The binder covered a surface of a PAS domain-containing protein from Ferrovibrio that combined hydrophobic loop residues, scattered charges and a helix near the C-terminus.

Target sequence: MSPPAHWSLPDGANGDPAFARLHQFWLGKCKNGLLPARSDIDVLEIPRDLLRDIALLEVEAQPDGKRRYRIRLFGSALAAMTGADETGRYYDETVPTAGYAVLQQHLDRAVSEARPMFFASPSAAPGRGFLYFGRFGLPLAADGRSVDMILALVRPLPNPDPQPDLELRLADLG

Starting design, a three-helix minibinder of 80 residues: MIDYSKAFEKIIKKLKELKKEAEEGNIEELEDIYERLQYLFNIYMELKVSGKISKKKIKEYEDEIIELVYAIQDLIAANQ

Computed backbone of the complex, before any changes:
Amino acid sequence: MSPPAHWSLPDGANGDPAFARLHQFWLGKCKNGLLPARSDIDVLEIPRDLLRDIALLEVEAQPDGKRRYRIRLFGSALAAMTGADETGRYYDETVPTAGYAVLQQHLDRAVSEARPMFFASPSAAPGRGFLYFGRFGLPLAADGRSVDMILALVRPLPNPDPQPDLELRLADLG
Amino acid sequence: MIDYSKAFEKIIKKLKELKKEAEEGNIEELEDIYERLQYLFNIYMELKVSGKISKKKIKEYEDEIIELVYAIQDLIAANQ
């Protein structure tokens, strides 16, 4: 059975093969047109070179109809980037408020549309915008339909800002 | 002619040197260290996607490069 079209690899996620690899893993866990549950995801089956860049985010509904995302698994590369293992914290507690709004919009869309999401953006940390990240989220649902977790992968991407000629920069390394 | 494979290996050497400087630097040097980190990382990422370095060689070095970049970021953050 072919997967639903809206579960295809999002446009833009071709900047690093890791996104396609995790996407294929997730697709292999989708059965009968249903989203995989967290319990269907064995992290030991995820390629080891991706595990350090993985997070699991629990979707938590709030009284005002908004959502918060609690970190339930936080890869070692992500912990190195932030300076701490952020497991157990809300995602909005780990990034500046201005940087979080865009992240939240994309996560909320993945939840409400029950589909893979991808977007690329600078690091949310002030003064560190040269670190440009692809942020890939895959929905999970205990009942196969109502998204309750996001399996996320964050990978650095080339900075889209114009750069000097690569060969001139390589010569300069000398 | 640029030897792209050797240039790729120089990035790791330069990142190791930069990490040592970050370990020894004071707060006034951190902006310079950060700019040089940015410069090196942008070169690495462009080489990675250029098709000029084999996928095997990228896979061989990628973990070390990423660990160095994050370690330097940690050192910068710890001194701010």

The binder's second helix ran from target Phe130 and Leu131 past Pro156 to Arg169. Its first helix met target Glu167, Leu170 and Leu173, and its third reached target Ala80, Met81 and Arg155. All structures and effects on binding here were computed predictions, presumably reasonable but never measured.

## Round 1: Glu46Asp

Glu46, in the binder's second helix, formed a salt bridge with target Arg169 and lay against Gln163 and Leu166. Shortening it to aspartate was expected to help, and the variant became the incumbent, the best design so far. Asp46 kept only the salt bridge, while binder Tyr34 gained a hydrogen bond to the target's Phe130 backbone. The shorter side chain may have held the charge pair with less loss of flexibility.

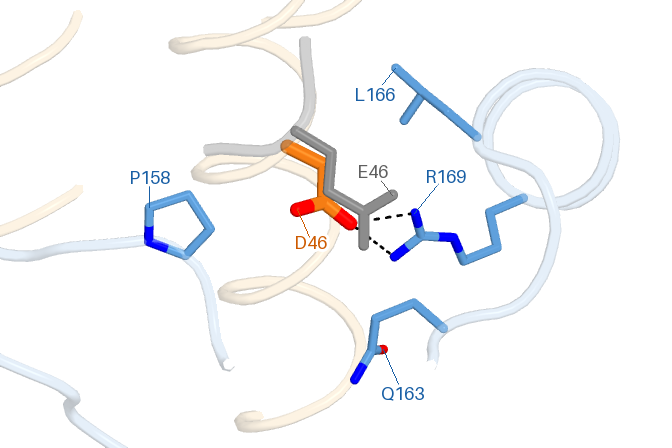
Glu46Asp, with the old side chain in gray, the new one in orange, and target Pro158, Gln163, Leu166 and Arg169 in blue. Here and below, any dashes link polar atoms that lie close in one sampled model; a bond that most other predictions lack is treated as absent in the text.

## Round 2: Tyr4Glu/Tyr39Ile

Tyr4, in the binder's first helix, hydrogen-bonded to target Glu167 and touched Leu170. Tyr39, in the second, hydrogen-bonded to target Asp172 and touched Arg169. The double substitution ranked lower and was dropped. Neither replacement kept a lasting contact, and Glu4 may have been repelled by target Glu167, although the two effects could not be separated.

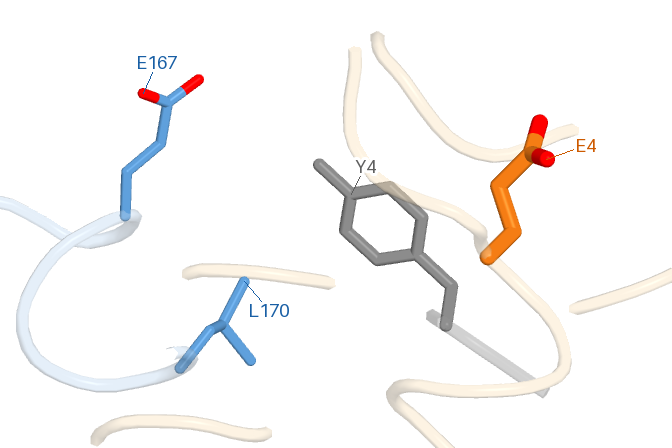
Tyr4Glu beside target Glu167 and Leu170.

## Round 3: Ile66Arg

Ile66, in the binder's third helix, had no consistent contact with the target. With arginine there, the design was predicted to bind far more tightly and became the incumbent. Arg66 formed a salt bridge with target Asp53 and rested against Pro156, which apparently outweighed the nearby positive charge of target Arg155.

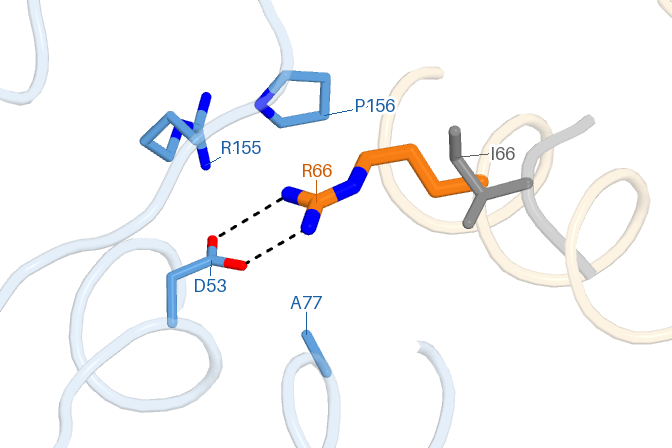
Ile66Arg among target Asp53, Ala77, Arg155 and Pro156.

## Round 4: Lys55Glu

Lys55, also in the third helix, did not engage the target. Reversing its charge was predicted to be harmless but brought no gain, so the incumbent stood. Glu55 found no partner either, which probably explained the indifference.

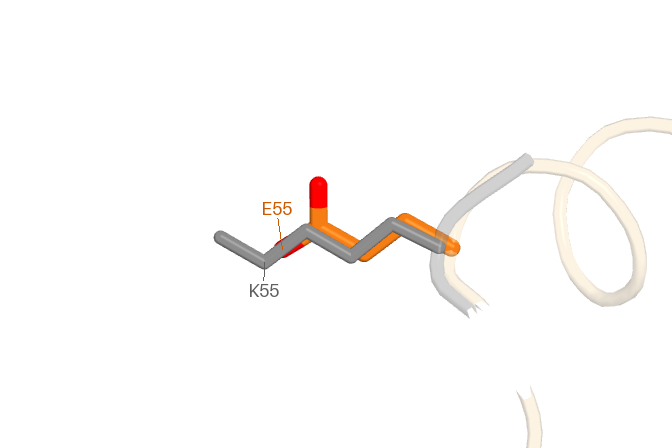
Lys55Glu, with no target residue near enough to be drawn.

## Round 5: Asp63Pro

Asp63, in the binder's third helix, formed a salt bridge with target Arg52. Proline was expected to hurt and was not kept. The bridge disappeared, as did one from binder Glu67 to the same arginine. Proline lacks both the charge and a backbone amide hydrogen, so it may also have distorted the helix.

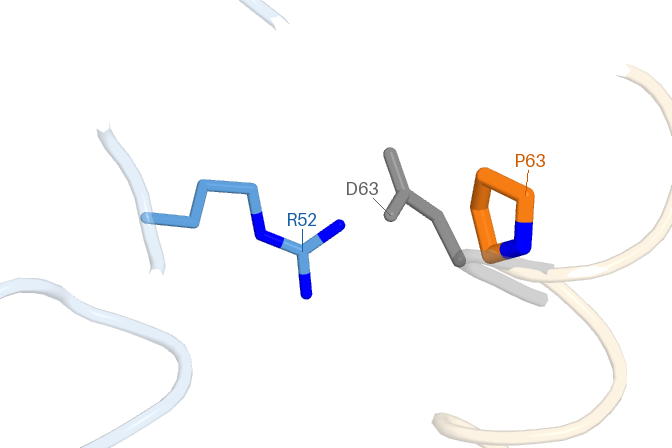
Asp63Pro next to target Arg52.

## Round 6: Tyr34Phe/Arg66Val

Tyr34, in the binder's second helix, leaned on target Phe130, while binder Arg66 engaged target Asp53 and Pro156. This pair of substitutions ranked far lower and was discarded. Phe34 preserved the aromatic contact, whereas Val66 no longer reached the target. Losing the arginine was the likelier cause, though neither substitution was tested alone.

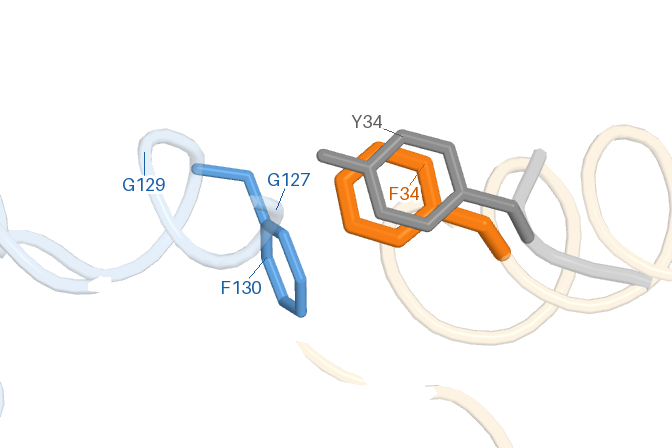
Tyr34Phe with target Gly127, Gly129 and Phe130.

## Round 7: Arg66His/Gln73Arg

Binder Arg66 paired with target Asp53 and touched Pro156. Gln73, two turns along the same helix, hydrogen-bonded to the backbone of target Gly127 and contacted Arg128. The combination was predicted to be very harmful, and the incumbent remained. The variant could not be placed reliably on the target, so no contacts were available to explain the result. A lost salt bridge and repulsion between binder Arg73 and target Arg128 were both plausible.

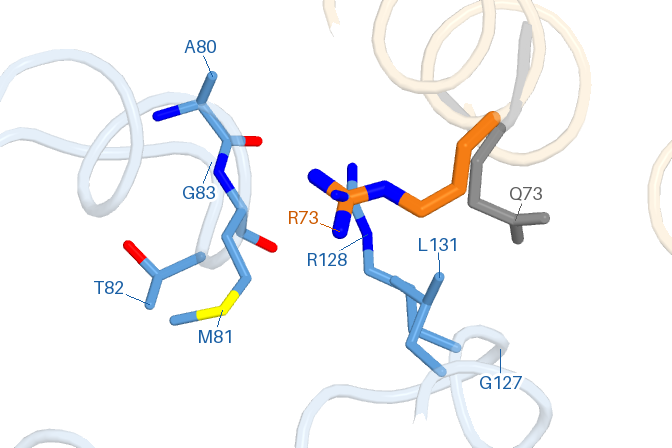
Gln73Arg, overlaid on the earlier design's pose, near target Ala80, Met81, Gly127, Arg128 and Leu131.

## Round 8: Tyr4Phe

Binder Tyr4 lay against target Glu167 and Leu170 and hydrogen-bonded to the glutamate. Without its hydroxyl, the design was predicted to bind far more weakly and was set aside. Phe4 retained only the Leu170 contact, and binder Lys10 and Tyr70 lost touch with target Leu173 and Leu131, respectively. The hydrogen bond, also missing in round 2, probably anchored the first helix.

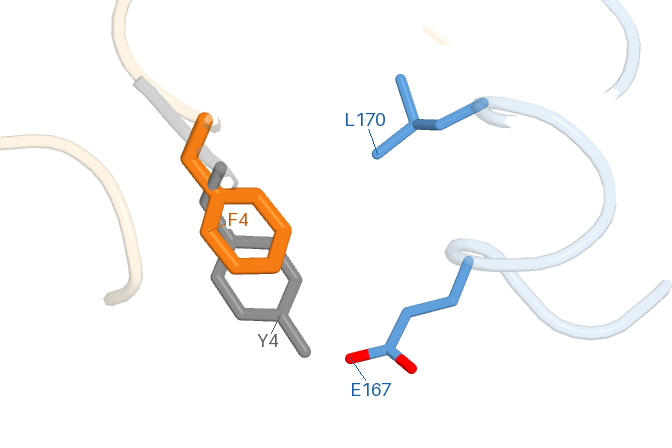
Tyr4Phe beside target Glu167 and Leu170.

## Round 9: Arg66His

Binder Arg66, which spanned target Asp53 and Pro156, was changed to histidine alone. The variant ranked lower and was not adopted. His66 still touched Pro156 but made no salt bridge, presumably because it was shorter and mostly uncharged. The drop was smaller than in round 7, suggesting that Gln73Arg had added to the damage there.

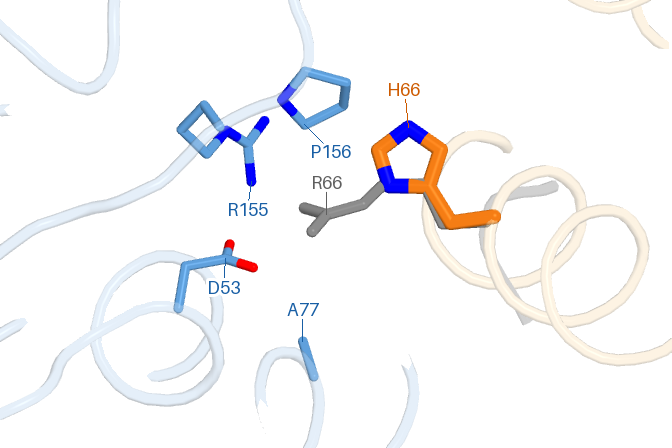
Arg66His among target Asp53, Ala77, Arg155 and Pro156.

## Round 10: Arg66Lys

Lysine next replaced the same arginine at its contact with target Asp53 and Pro156. This substitution was expected to hurt greatly, and arginine stayed. Lys66 kept the salt bridge and remained near target Arg155 but lost Pro156, so charge alone seemed insufficient. Of the residues tried here, only arginine, with its flat guanidinium group, supplied both charge pairing and packing.

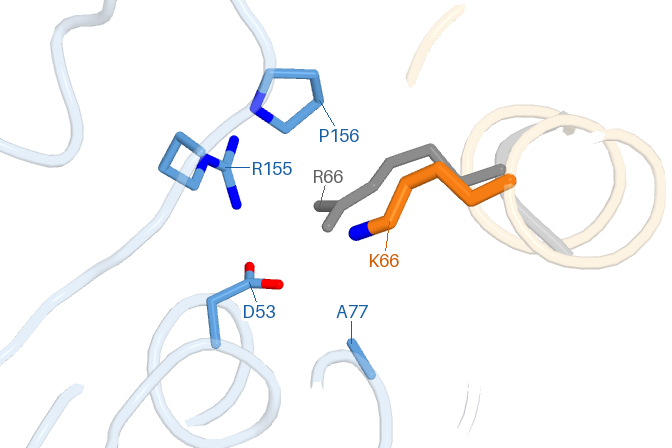
Arg66Lys with target Asp53, Ala77, Arg155 and Pro156.

## Round 11: Ile43Thr/Lys55Glu

Ile43, in the binder's second helix, sat against target Arg169 and Leu173, while binder Lys55 had no target partner. Together the substitutions were predicted to be helpful, and both entered the incumbent. Thr43 only grazed target Leu166, Arg169 and Leu170, and Glu55 stayed clear. Binder Ala7 and Asp46 gained packing with target Leu170 and Arg169, respectively, and binder Tyr34 hydrogen-bonded to the target's Gly127 backbone. Since Lys55Glu alone had been neutral, the smaller threonine was the likelier contributor, perhaps by letting its neighbors settle closer.

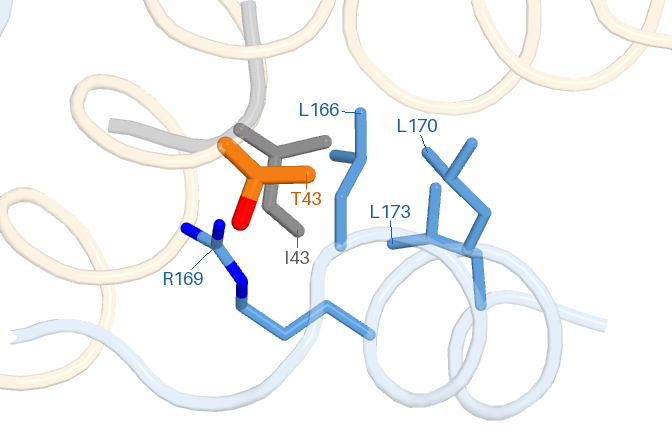
Ile43Thr facing target Leu166, Arg169, Leu170 and Leu173.

## Round 12: Phe41Tyr/Ala77Glu

Phe41, in the binder's second helix, contacted target Phe130 and Leu131, while Ala77, in its third, made no stable contact. The variant ranked higher, and both substitutions were carried forward. Tyr41 kept the same partners, and Glu77 formed a salt bridge with target Arg128. That bridge could have accounted for the gain, but its share was not isolated.

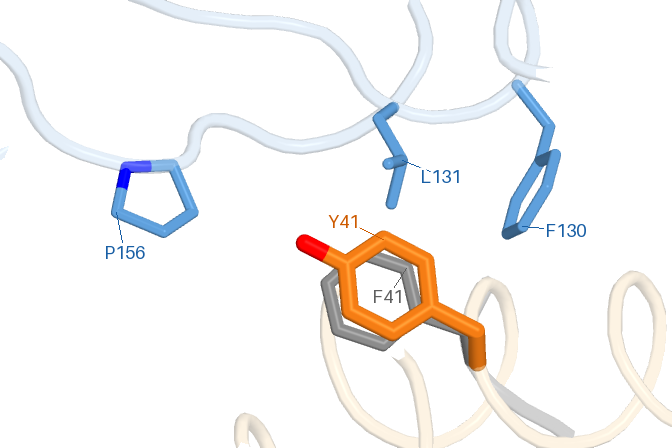
Phe41Tyr beside target Phe130, Leu131 and Pro156.

## Round 13: Lys59Met

Lys59, in the binder's third helix, formed a salt bridge with target Asp49 while lying near target Arg21. Methionine ranked about the same and was not retained. It merely brushed Asp49, so the lost attraction and the relieved repulsion may have cancelled.

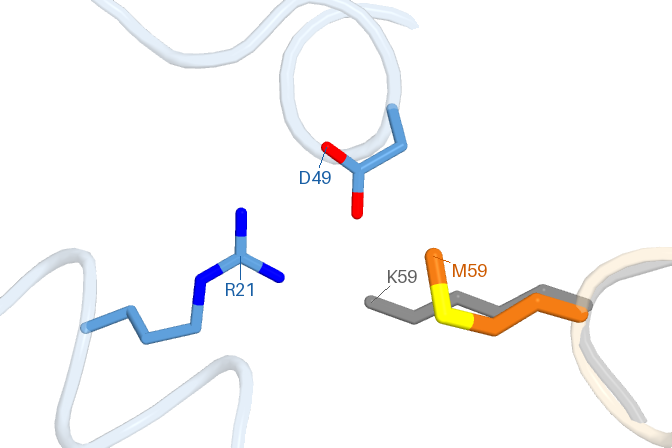
Lys59Met near target Arg21 and Asp49.

## Round 14: Lys14Trp

Lys14, in the binder's first helix, touched target Leu173. Tryptophan left predicted binding essentially unchanged, and the incumbent was kept. Trp14 hydrogen-bonded to the Leu173 backbone, while binder Lys10 lost its contact with that leucine, apparently an even trade.

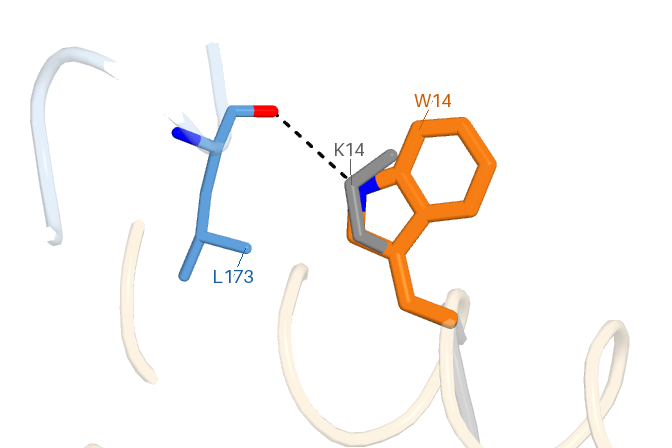
Lys14Trp next to target Leu173.

## Round 15: Leu47Tyr/Gln73Ser

Leu47, in the binder's second helix, rested on target Leu170, and binder Gln73 engaged the target's Gly127 backbone and Arg128. The pair of substitutions was predicted to be harmful and was rejected. Tyr47 still met Leu170 and Ser73 hydrogen-bonded to Arg128, but binder positions 34 and 73 both lost their bonds to Gly127, and binder Ala7 left Leu170. Either serine's short reach or tyrosine's bulk could have been responsible.

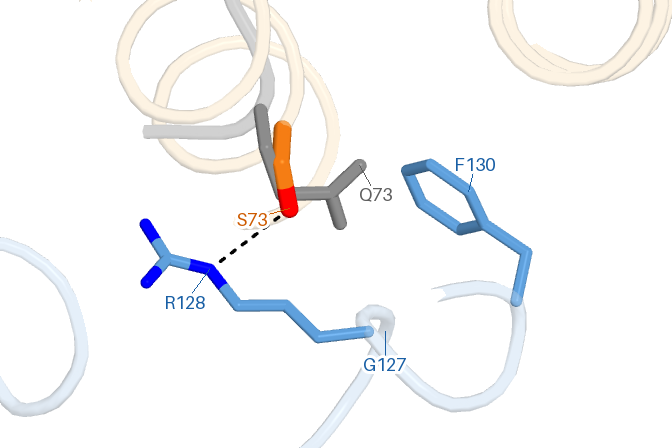
Gln73Ser with target Gly127, Arg128 and Phe130.

## The final design and what the target favored

The best design came from round 12. It carried Phe41Tyr/Ile43Thr/Glu46Asp/Lys55Glu/Ile66Arg/Ala77Glu, ranked far higher than the start and had a confidently predicted interface.

Final sequence: MIDYSKAFEKIIKKLKELKKEAEEGNIEELEDIYERLQYLYNTYMDLKVSGKISEKKIKEYEDEIRELVYAIQDLIEANQ

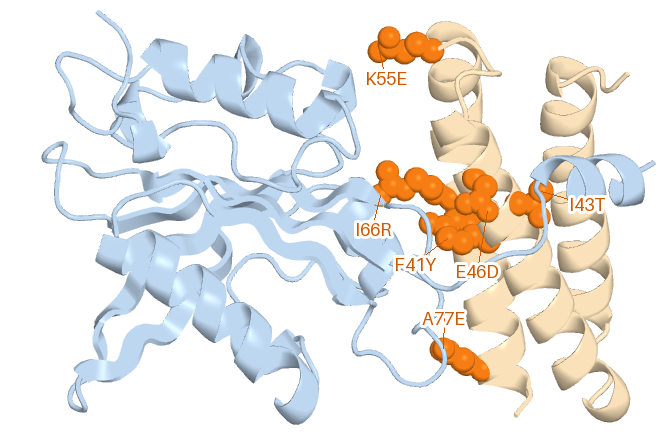
The whole final complex, with the target in pale blue, the binder in pale orange and side chains that differ from the start as orange spheres.

The predictions most clearly favored arginine at binder position 66, reaching both target Asp53 and Pro156, and tyrosine at position 4, hydrogen-bonding to target Glu167. They also favored aspartates at binder positions 46 and 63, opposite target Arg169 and Arg52. Paired substitutions gave less direct support for a small polar residue at binder position 43, glutamine at 73 and glutamate at 77. Binder Tyr34, Leu37, Tyr41 and Tyr70 covered the target's Phe130 and Leu131 patch, suggesting a preference for aromatic or hydrophobic side chains, although that character was never removed.

Binder positions 14, 55 and 59 tolerated the replacements tried. The predictions argued against lysine or histidine at 66, removal of the hydroxyl at 4, proline at 63 and, more tentatively, changes that broke the hydrogen bonds to the target's Gly127 backbone.